Side-chain changes in a nanobody against an Aphanomyces astaci gag domain protein

The target was a retrotransposon gag domain-containing protein from Aphanomyces astaci, possibly just one domain of it: MTNKEEVEFTHTRANGGKAKKIMRMFTGSGWEAWLVFGLNLFDYTRWMQYQFNDESAMEALHDDIQLLLHGHHLDKYLSSTTNHPNNRNLPYTQQIQLGMAFLTELHCPIGTREILLERLRRLRKRGNQRVAEYSVEFNRWLRKLSILQASEKEQLSTNDQLQIYKSAMPTNFQIEFRKKYGVRVFESIEDVEAAFTTIENDFSFIRGLENVKPNAAPFKPDKAKTKFKEDRKTTTSPYDKQAKRSAKTCGFCESKNYKADNHSQSRHSVC

The starting binder was a 113-residue nanobody: QVQLQESGGGLVQAGGSLRLSCAASGNIFDGRLMGWYRQAPGKEREFVAAITRNGIIIYADSVKGRFTISRDNAKNTVYLQMNSLKPEDTAVYYCASIATGYWGQGTQVTVSS

This is the structural model for those sequences.
Amino acid sequence: MTNKEEVEFTHTRANGGKAKKIMRMFTGSGWEAWLVFGLNLFDYTRWMQYQFNDESAMEALHDDIQLLLHGHHLDKYLSSTTNHPNNRNLPYTQQIQLGMAFLTELHCPIGTREILLERLRRLRKRGNQRVAEYSVEFNRWLRKLSILQASEKEQLSTNDQLQIYKSAMPTNFQIEFRKKYGVRVFESIEDVEAAFTTIENDFSFIRGLENVKPNAAPFKPDKAKTKFKEDRKTTTSPYDKQAKRSAKTCGFCESKNYKADNHSQSRHSVC
Amino acid sequence: QVQLQESGGGLVQAGGSLRLSCAASGNIFDGRLMGWYRQAPGKEREFVAAITRNGIIIYADSVKGRFTISRDNAKNTVYLQMNSLKPEDTAVYYCASIATGYWGQGTQVTVSS
Repeated sequence: MTNKEEVEFTHTRANGGKAKKIMRMFTGSGWEAWLVFGLNLFDYTRWMQYQFNDESAMEALHDDIQLLLHGHHLDKYLSSTTNHPNNRNLPYTQQIQLGMAFLTELHCPIGTREILLERLRRLRKRGNQRVAEYSVEFNRWLRKLSILQASEKEQLSTNDQLQIYKSAMPTNFQIEFRKKYGVRVFESIEDVEAAFTTIENDFSFIRGLENVKPNAAPFKPDKAKTKFKEDRKTTTSPYDKQAKRSAKTCGFCESKNYKADNHSQSRHSVC
Repeated sequence: QVQLQESGGGLVQAGGSLRLSCAASGNIFDGRLMGWYRQAPGKEREFVAAITRNGIIIYADSVKGRFTISRDNAKNTVYLQMNSLKPEDTAVYYCASIATGYWGQGTQVTVSS
């Protein structure tokens, strides 16, 4: 059953290599599952390199969406697109917009955006969660909100996004942030993440020092036991993630040379 | 029972403006995506604009930048502000609950040159 809820797509990349992607069909109900499906469909569109101004690409996307919808979800999509006597001759981009808007309306009652905002404002970084992992989760919440955005005036401002992000950090991280940066103005989630990652690494280093117990005899540092020093010449993935591309360069966006402000704000789990 | 009633049609000079209204009565559970269509004489009915309850908007390319769709959910009413009107905008304009089969009776818009 569950393995029949997936569709495998194949794409020949510009370098001649073939890639495969498995996508989950939408078989659930409710606004949460629909928004996750919407996020995954957007990621798929970018993975396929479909251009929204390319009619043949949009025809292909229209067909792909039909493979990803099941039962009455497919019927409802088609009733606003292919089976609609007045919409079926529209450009495929517009048909997709109408079909996706109709399904969003069916699954996301009025008030869904307010529920998302309430949950986002209550979202907190967990103790077992690294700052970078929280940022991925935070950015996914922002993308869910953007699916339900009615107008630009309903968009969270960058300042609001930054305040929500900062407030989600543990209190000790927030205290150290204020000590280190004072009233410095940050202009992106990416930069604030880098600052909190530094704070996170400092706390991890100090905790490592507290766990080292003195012994009666000196130990030579060349052998056997590595005592943490601050210098991170030896790379482990969590520490070097603070230095990773500050999210200005995701592999897909960099291959397309994207530099728009929305990339720095979107937290690039999509890109 | 759902009824859709358009108003605001009429005769207007080219370059002029007109605002159409569509009052919906009743509770349209599946009709939450509302839109405007138009039909010129001898032509098929064509899509103009759509809006969700949450305010997501789609326009046909031929009207983008000139027409504005809006919605007042408290009044159960959808509007179409038509600016920079052209003779080719002459048509009967229909309000619709998209994909549910509910249509208004239409209102005539005539744009003279």

The site comprised helical target residues, including S79, S80 and a stretch from Q94 to L106, and loop residues such as H84 to N87, L90 and I110. The binder met it with all three CDR loops and part of its framework. Numbering runs sequentially along each chain and follows no antibody scheme.

All structures and binding effects here were computed, and only experiments could confirm them. Every change was made in the binder, and each variant was compared with its parent, the best design up to that point.

With R32G, I58T and Y59V, predicted binding came out far weaker than for the parent. In the parent, R32 of CDR1 lay against target E105 and L106, while in CDR2, I58 covered target Q97 and L98, and Y59 grazed target Q94. The variant could not be placed reliably on the target. Stripping side-chain surface from two loops at once may have been the cause, but no single change could be blamed.

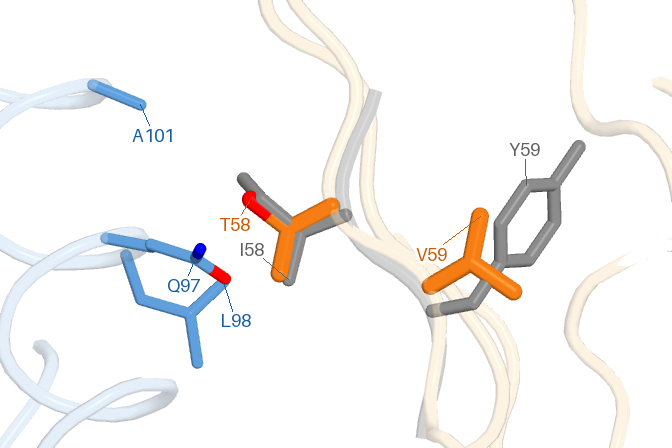
I58T and Y59V near target Q97, L98 and A101, with old side chains in gray, new ones in orange and target residues in blue. Here and below, any dashes link polar atoms that lie close in one sampled model; the discussion ignores those that don't recur across predictions.

For A99P, the prediction was an improvement. In CDR3, A99 had sat against target S79, S80 and F102, and proline kept the S79 and F102 contacts. Elsewhere, binder R32 reached target F102, N54 hydrogen-bonded to target E105 and W103 met target N86, although Y37 lost its packing against target N87 and D61 its bond to target Q94. Proline restricts the backbone and offers a nonpolar ring, so it may have settled the loop against F102. This variant became the parent.

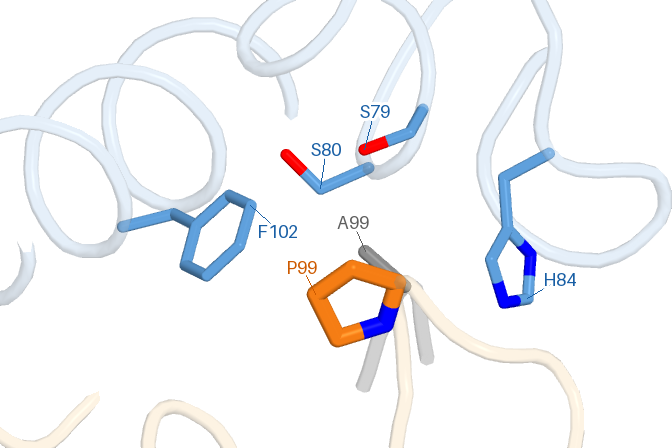
A99P beside target S79, S80, H84 and F102.

After P99H, the binder was predicted to bind about as before. Histidine stayed against target F102 and replaced proline's packing against target S79 with a hydrogen bond. That bond may have offset any loss of rigidity. The parent kept P99.

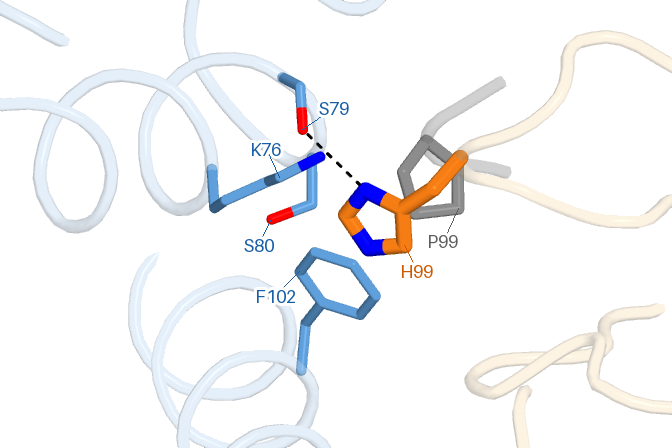
P99H beside target K76, S79, S80 and F102.

The R53Y and I56S variant was predicted to lose a great deal of affinity. In CDR2, R53 had formed a salt bridge with target E105. Tyrosine lay against E105 and target I110 and bonded to E105 through its backbone, but had no charge to offer. I56 had rested on target T104, whereas serine only brushed target Q149 and A150. Binder R32 also lost target F102 and L106, and N54 lost a backbone bond to E105. The missing charge pair and the reduced packing could both have contributed, and neither change was kept.

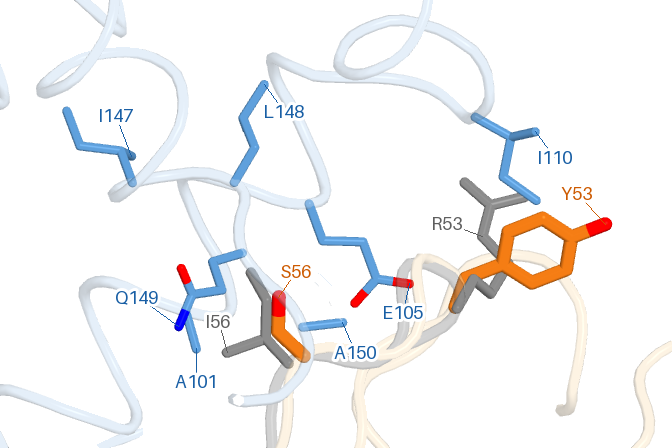
R53Y and I56S among target A101, E105, I110 and I147 to A150.

With R32L and I58V, computed binding came out stronger than for the parent. R32 had spread across target F102, E105 and L106, while leucine only skimmed F102 and E105. V58 preserved isoleucine's contacts with target Q97 and L98. The gains lay nearby: binder L33 met target A101, I56 met target L148, and N54 traded its bonds to E105 for one to the backbone of target P109. The smaller side chains may have let the loops seat differently, though their effects could not be separated. Both were carried forward.

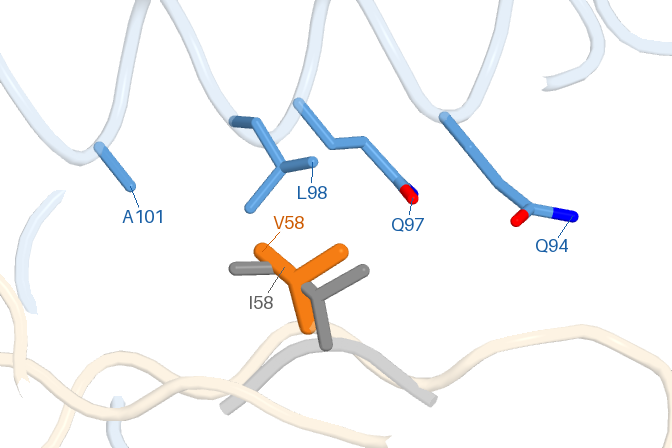
I58V beside target Q94, Q97, L98 and A101.

For L32V, L33S and I98P, the prediction was a large setback. L33 had rested against target A101, F102 and E105. The other two positions had only glancing contacts, L32 with target F102 and E105, and I98 with target S80, N87 and F102. No dependable binding arrangement emerged. Serine would cover the nonpolar A101 and F102 patch poorly, and a second proline might have distorted CDR3, but neither idea was tested alone. The parent stood.

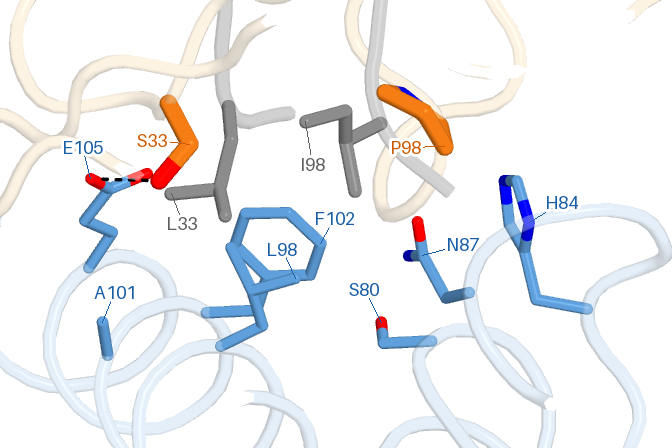
L33S and I98P near target S80, H84, N87, L98, A101, F102 and E105.

After R53Y, G55M and V58N, the binder was expected to bind far more loosely. R53 had bonded through its backbone to target E105 and lain against E105 and I110. G55 had passed close to target Q149 and A150, and V58 had covered target Q97 and L98. The variant's position on the target was uncertain. Crowding where glycine had been, or a polar amide over L98, could have contributed alongside the loss of arginine. None of these changes was retained.

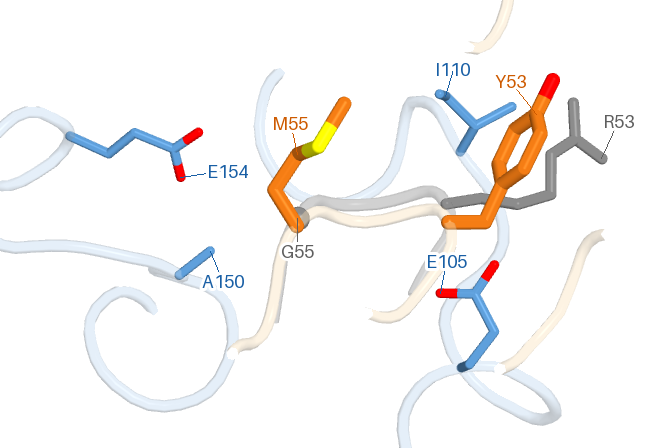
R53Y and G55M near target E105, I110, A150 and E154.

The F29D and N54S variant was predicted to keep roughly the parent's affinity. F29 in CDR1 had only grazed target E105, and aspartate made no lasting contact. N54 had bonded to the backbone of target C108 and P109, whereas serine bonded to E105 through both side chain and backbone. Binder T52 also bonded to E105 and I56 met target A101, while R53 lost its backbone bond and packing with E105. This looked like an even exchange of contacts, and the parent was unchanged.

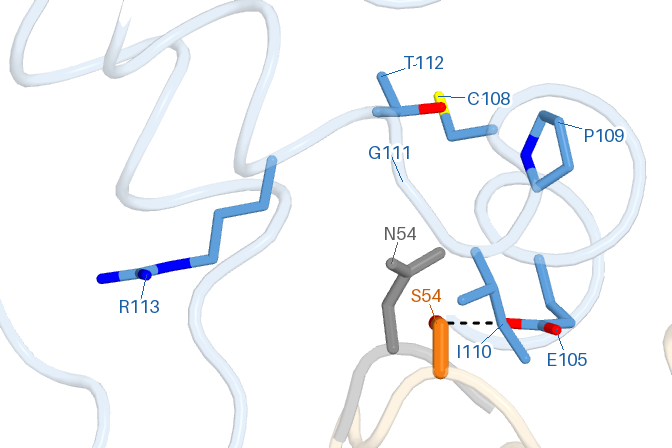
N54S beside target E105 and C108 to R113.

With R53S, I57T and G101Q, predicted binding came out stronger than for the parent. S53 gave up arginine's packing against target E105 and I110, but kept the backbone bond to E105 and added a side-chain one. A short hydroxyl is well suited to bonding with a nearby carboxylate. In CDR3, glycine had made no stable contact, whereas binder Q101 reached target H84 and P85. T57 lost isoleucine's faint touch on target A150. Either the new bond or the added loop contact could have helped, and all three changes entered the parent.

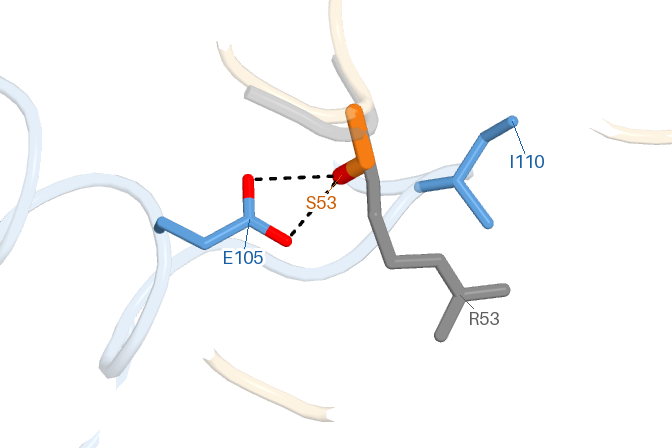
R53S beside target E105 and I110.

For S53L, the prediction was a large setback. Leucine kept the backbone bond to target E105 and lay against E105 and I110, but could not make serine's side-chain bond. Binder I56 also lost target L148, P99 lost target S80 and Q101 lost target H84. This single change suggested that nonpolar packing was a poor substitute for a polar partner to E105. Serine stayed.

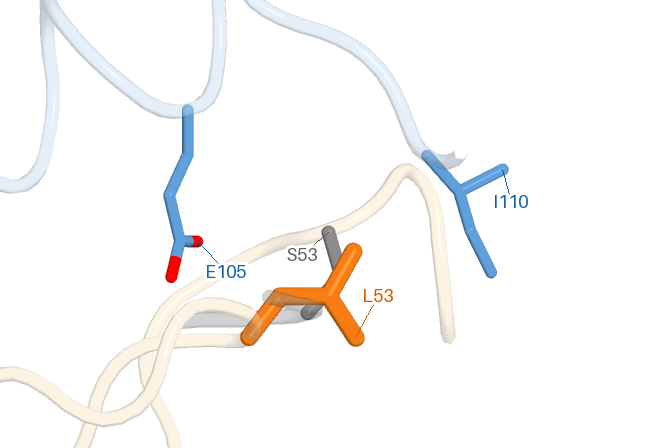
S53L beside target E105 and I110.

After S53L, N54S and T100S, the binder was expected to bind more loosely. L53 rested on target I110 and lost serine's bonds to target E105. S54 left the backbone of target C108 and bonded to E105 instead, while binder I56 lost target L148. Position 100 in CDR3 had no persistent contact with either side chain. The predicted loss was milder than for S53L alone, perhaps because S54 took over the bonding to E105, but the parent remained ahead.

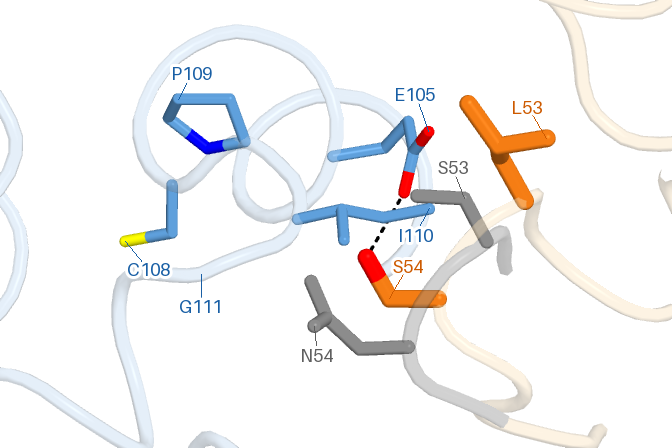
S53L and N54S near target E105 and C108 to G111.

The L32Y, L33K and P99T variant was predicted to lose much of its affinity. All three positions had bordered target F102: L32 loosely, L33 while also covering target A101, and P99 while also meeting target S79 and S80. The variant had no reliable placement, leaving no new contacts to interpret. A charged lysine over a nonpolar patch was one plausible liability, along with a bulkier residue 32 and a more flexible CDR3. The changes were dropped.

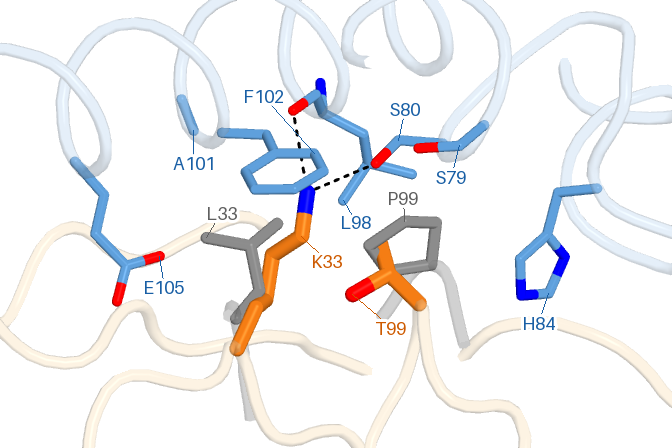
L33K and P99T near target S79, S80, H84, L98, A101, F102 and E105.

With S53L and N54S, computed binding came out weaker than for the parent. L53 retained only the backbone bond to target E105, and S54 exchanged asparagine's bond to the target C108 backbone for one to E105. The outcome resembled that of the variant that also carried T100S, so that change seemed to matter little. N54S appeared to soften the cost of leucine without cancelling it, and the parent was kept.

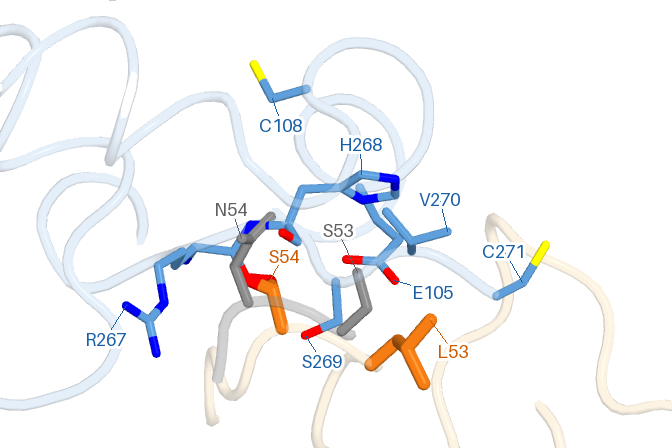
S53L and N54S with target E105, C108 and R267 to C271.

For L32I, A50L and V58Q, the prediction was a large setback. I32 still skimmed target E105 but no longer F102. In CDR2, L50 pressed against target L98, which alanine had only grazed. Q58 stayed against target Q97 and bonded to its backbone, but lost valine's contact with L98. Binder R45 gained target N86, while T52 lost target A101 and D61 lost a bond to target Q94 that was present in this parent. The larger side chains may have displaced their neighbors along the helix. None was carried forward.

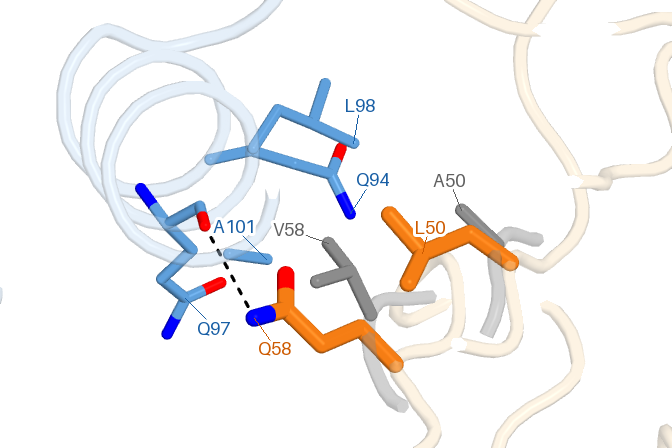
A50L and V58Q beside target Q94, Q97, L98 and A101.

After S53W, the binder was predicted to bind more loosely. Tryptophan lay against target E105 and I110 but made neither of serine's bonds to E105. The backbones of binder N54 and I98 gained bonds to target E105 and H84, respectively, while L33 lost target A101, I56 lost target L148 and P99 lost target S79. The missing hydroxyl again seemed costly. Size alone could not account for the pattern, since tryptophan fared less badly than leucine. The parent kept S53.

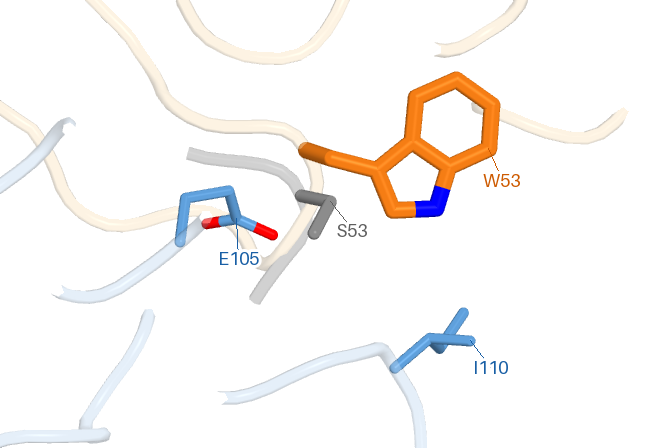
S53W beside target E105 and I110.

The G31L, S53L and N54S variant was predicted to lose a great deal of affinity. G31 in CDR1 had sat lightly against target F102, E105 and L106, with S53 bonded to target E105 and N54 to the target C108 backbone. The binder now adopted a different orientation, in which L31 and L53 made no sustained contact and S54 bonded to target D202. The other two changes had cost less without G31L, suggesting that leucine at 31 fitted poorly in this background. The parent was retained.

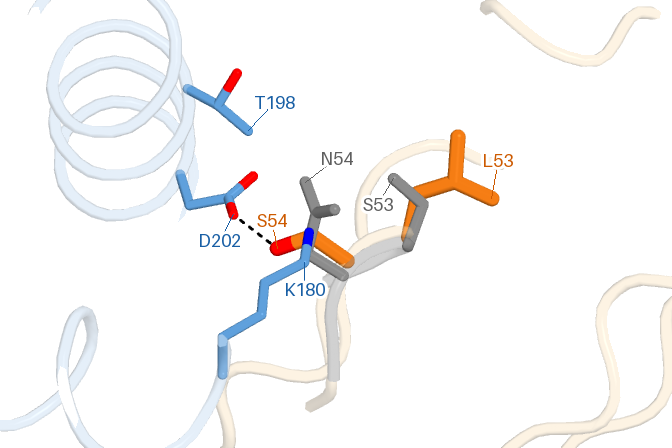
S53L and N54S with target K180, T198 and D202, the old binder overlaid on the new pose.

The best design overall carried R32L, R53S, I57T, I58V, A99P and G101Q. It had a confidently modelled interface and was predicted to bind far better than the start: QVQLQESGGGLVQAGGSLRLSCAASGNIFDGLLMGWYRQAPGKEREFVAAITSNGITVYADSVKGRFTISRDNAKNTVYLQMNSLKPEDTAVYYCASIPTQYWGQGTQVTVSS

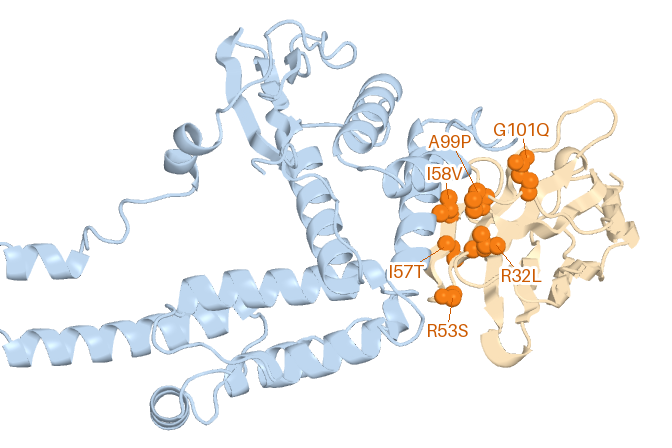
The final complex, with the target in pale blue, the binder in pale orange and side chains that differ from the start as orange spheres.

For this target, the predictions favored nonpolar cover along the helix carrying L98, A101 and F102. Binder L33, F47, V58 and P99 supplied it, with I56 reaching target L148. Proline improved on alanine at 99, and histidine did about as well as proline. At the polar edge, the predictions favored a small hydrogen-bonding side chain at 53 for target E105, next to an asparagine at 54 bonded to the target C108 backbone. Binder Y37, Q101 and W103 held the target's H84 to N87 loop and D61 bonded to target Q94, though their individual contributions were not isolated.

The clearest thing to avoid was replacing S53 with leucine or tryptophan. The predictions also disfavored polar residues at 33, 56 or 58 and added bulk at 31, 50 or 55, but those warnings were less certain because each came from variants with several changes.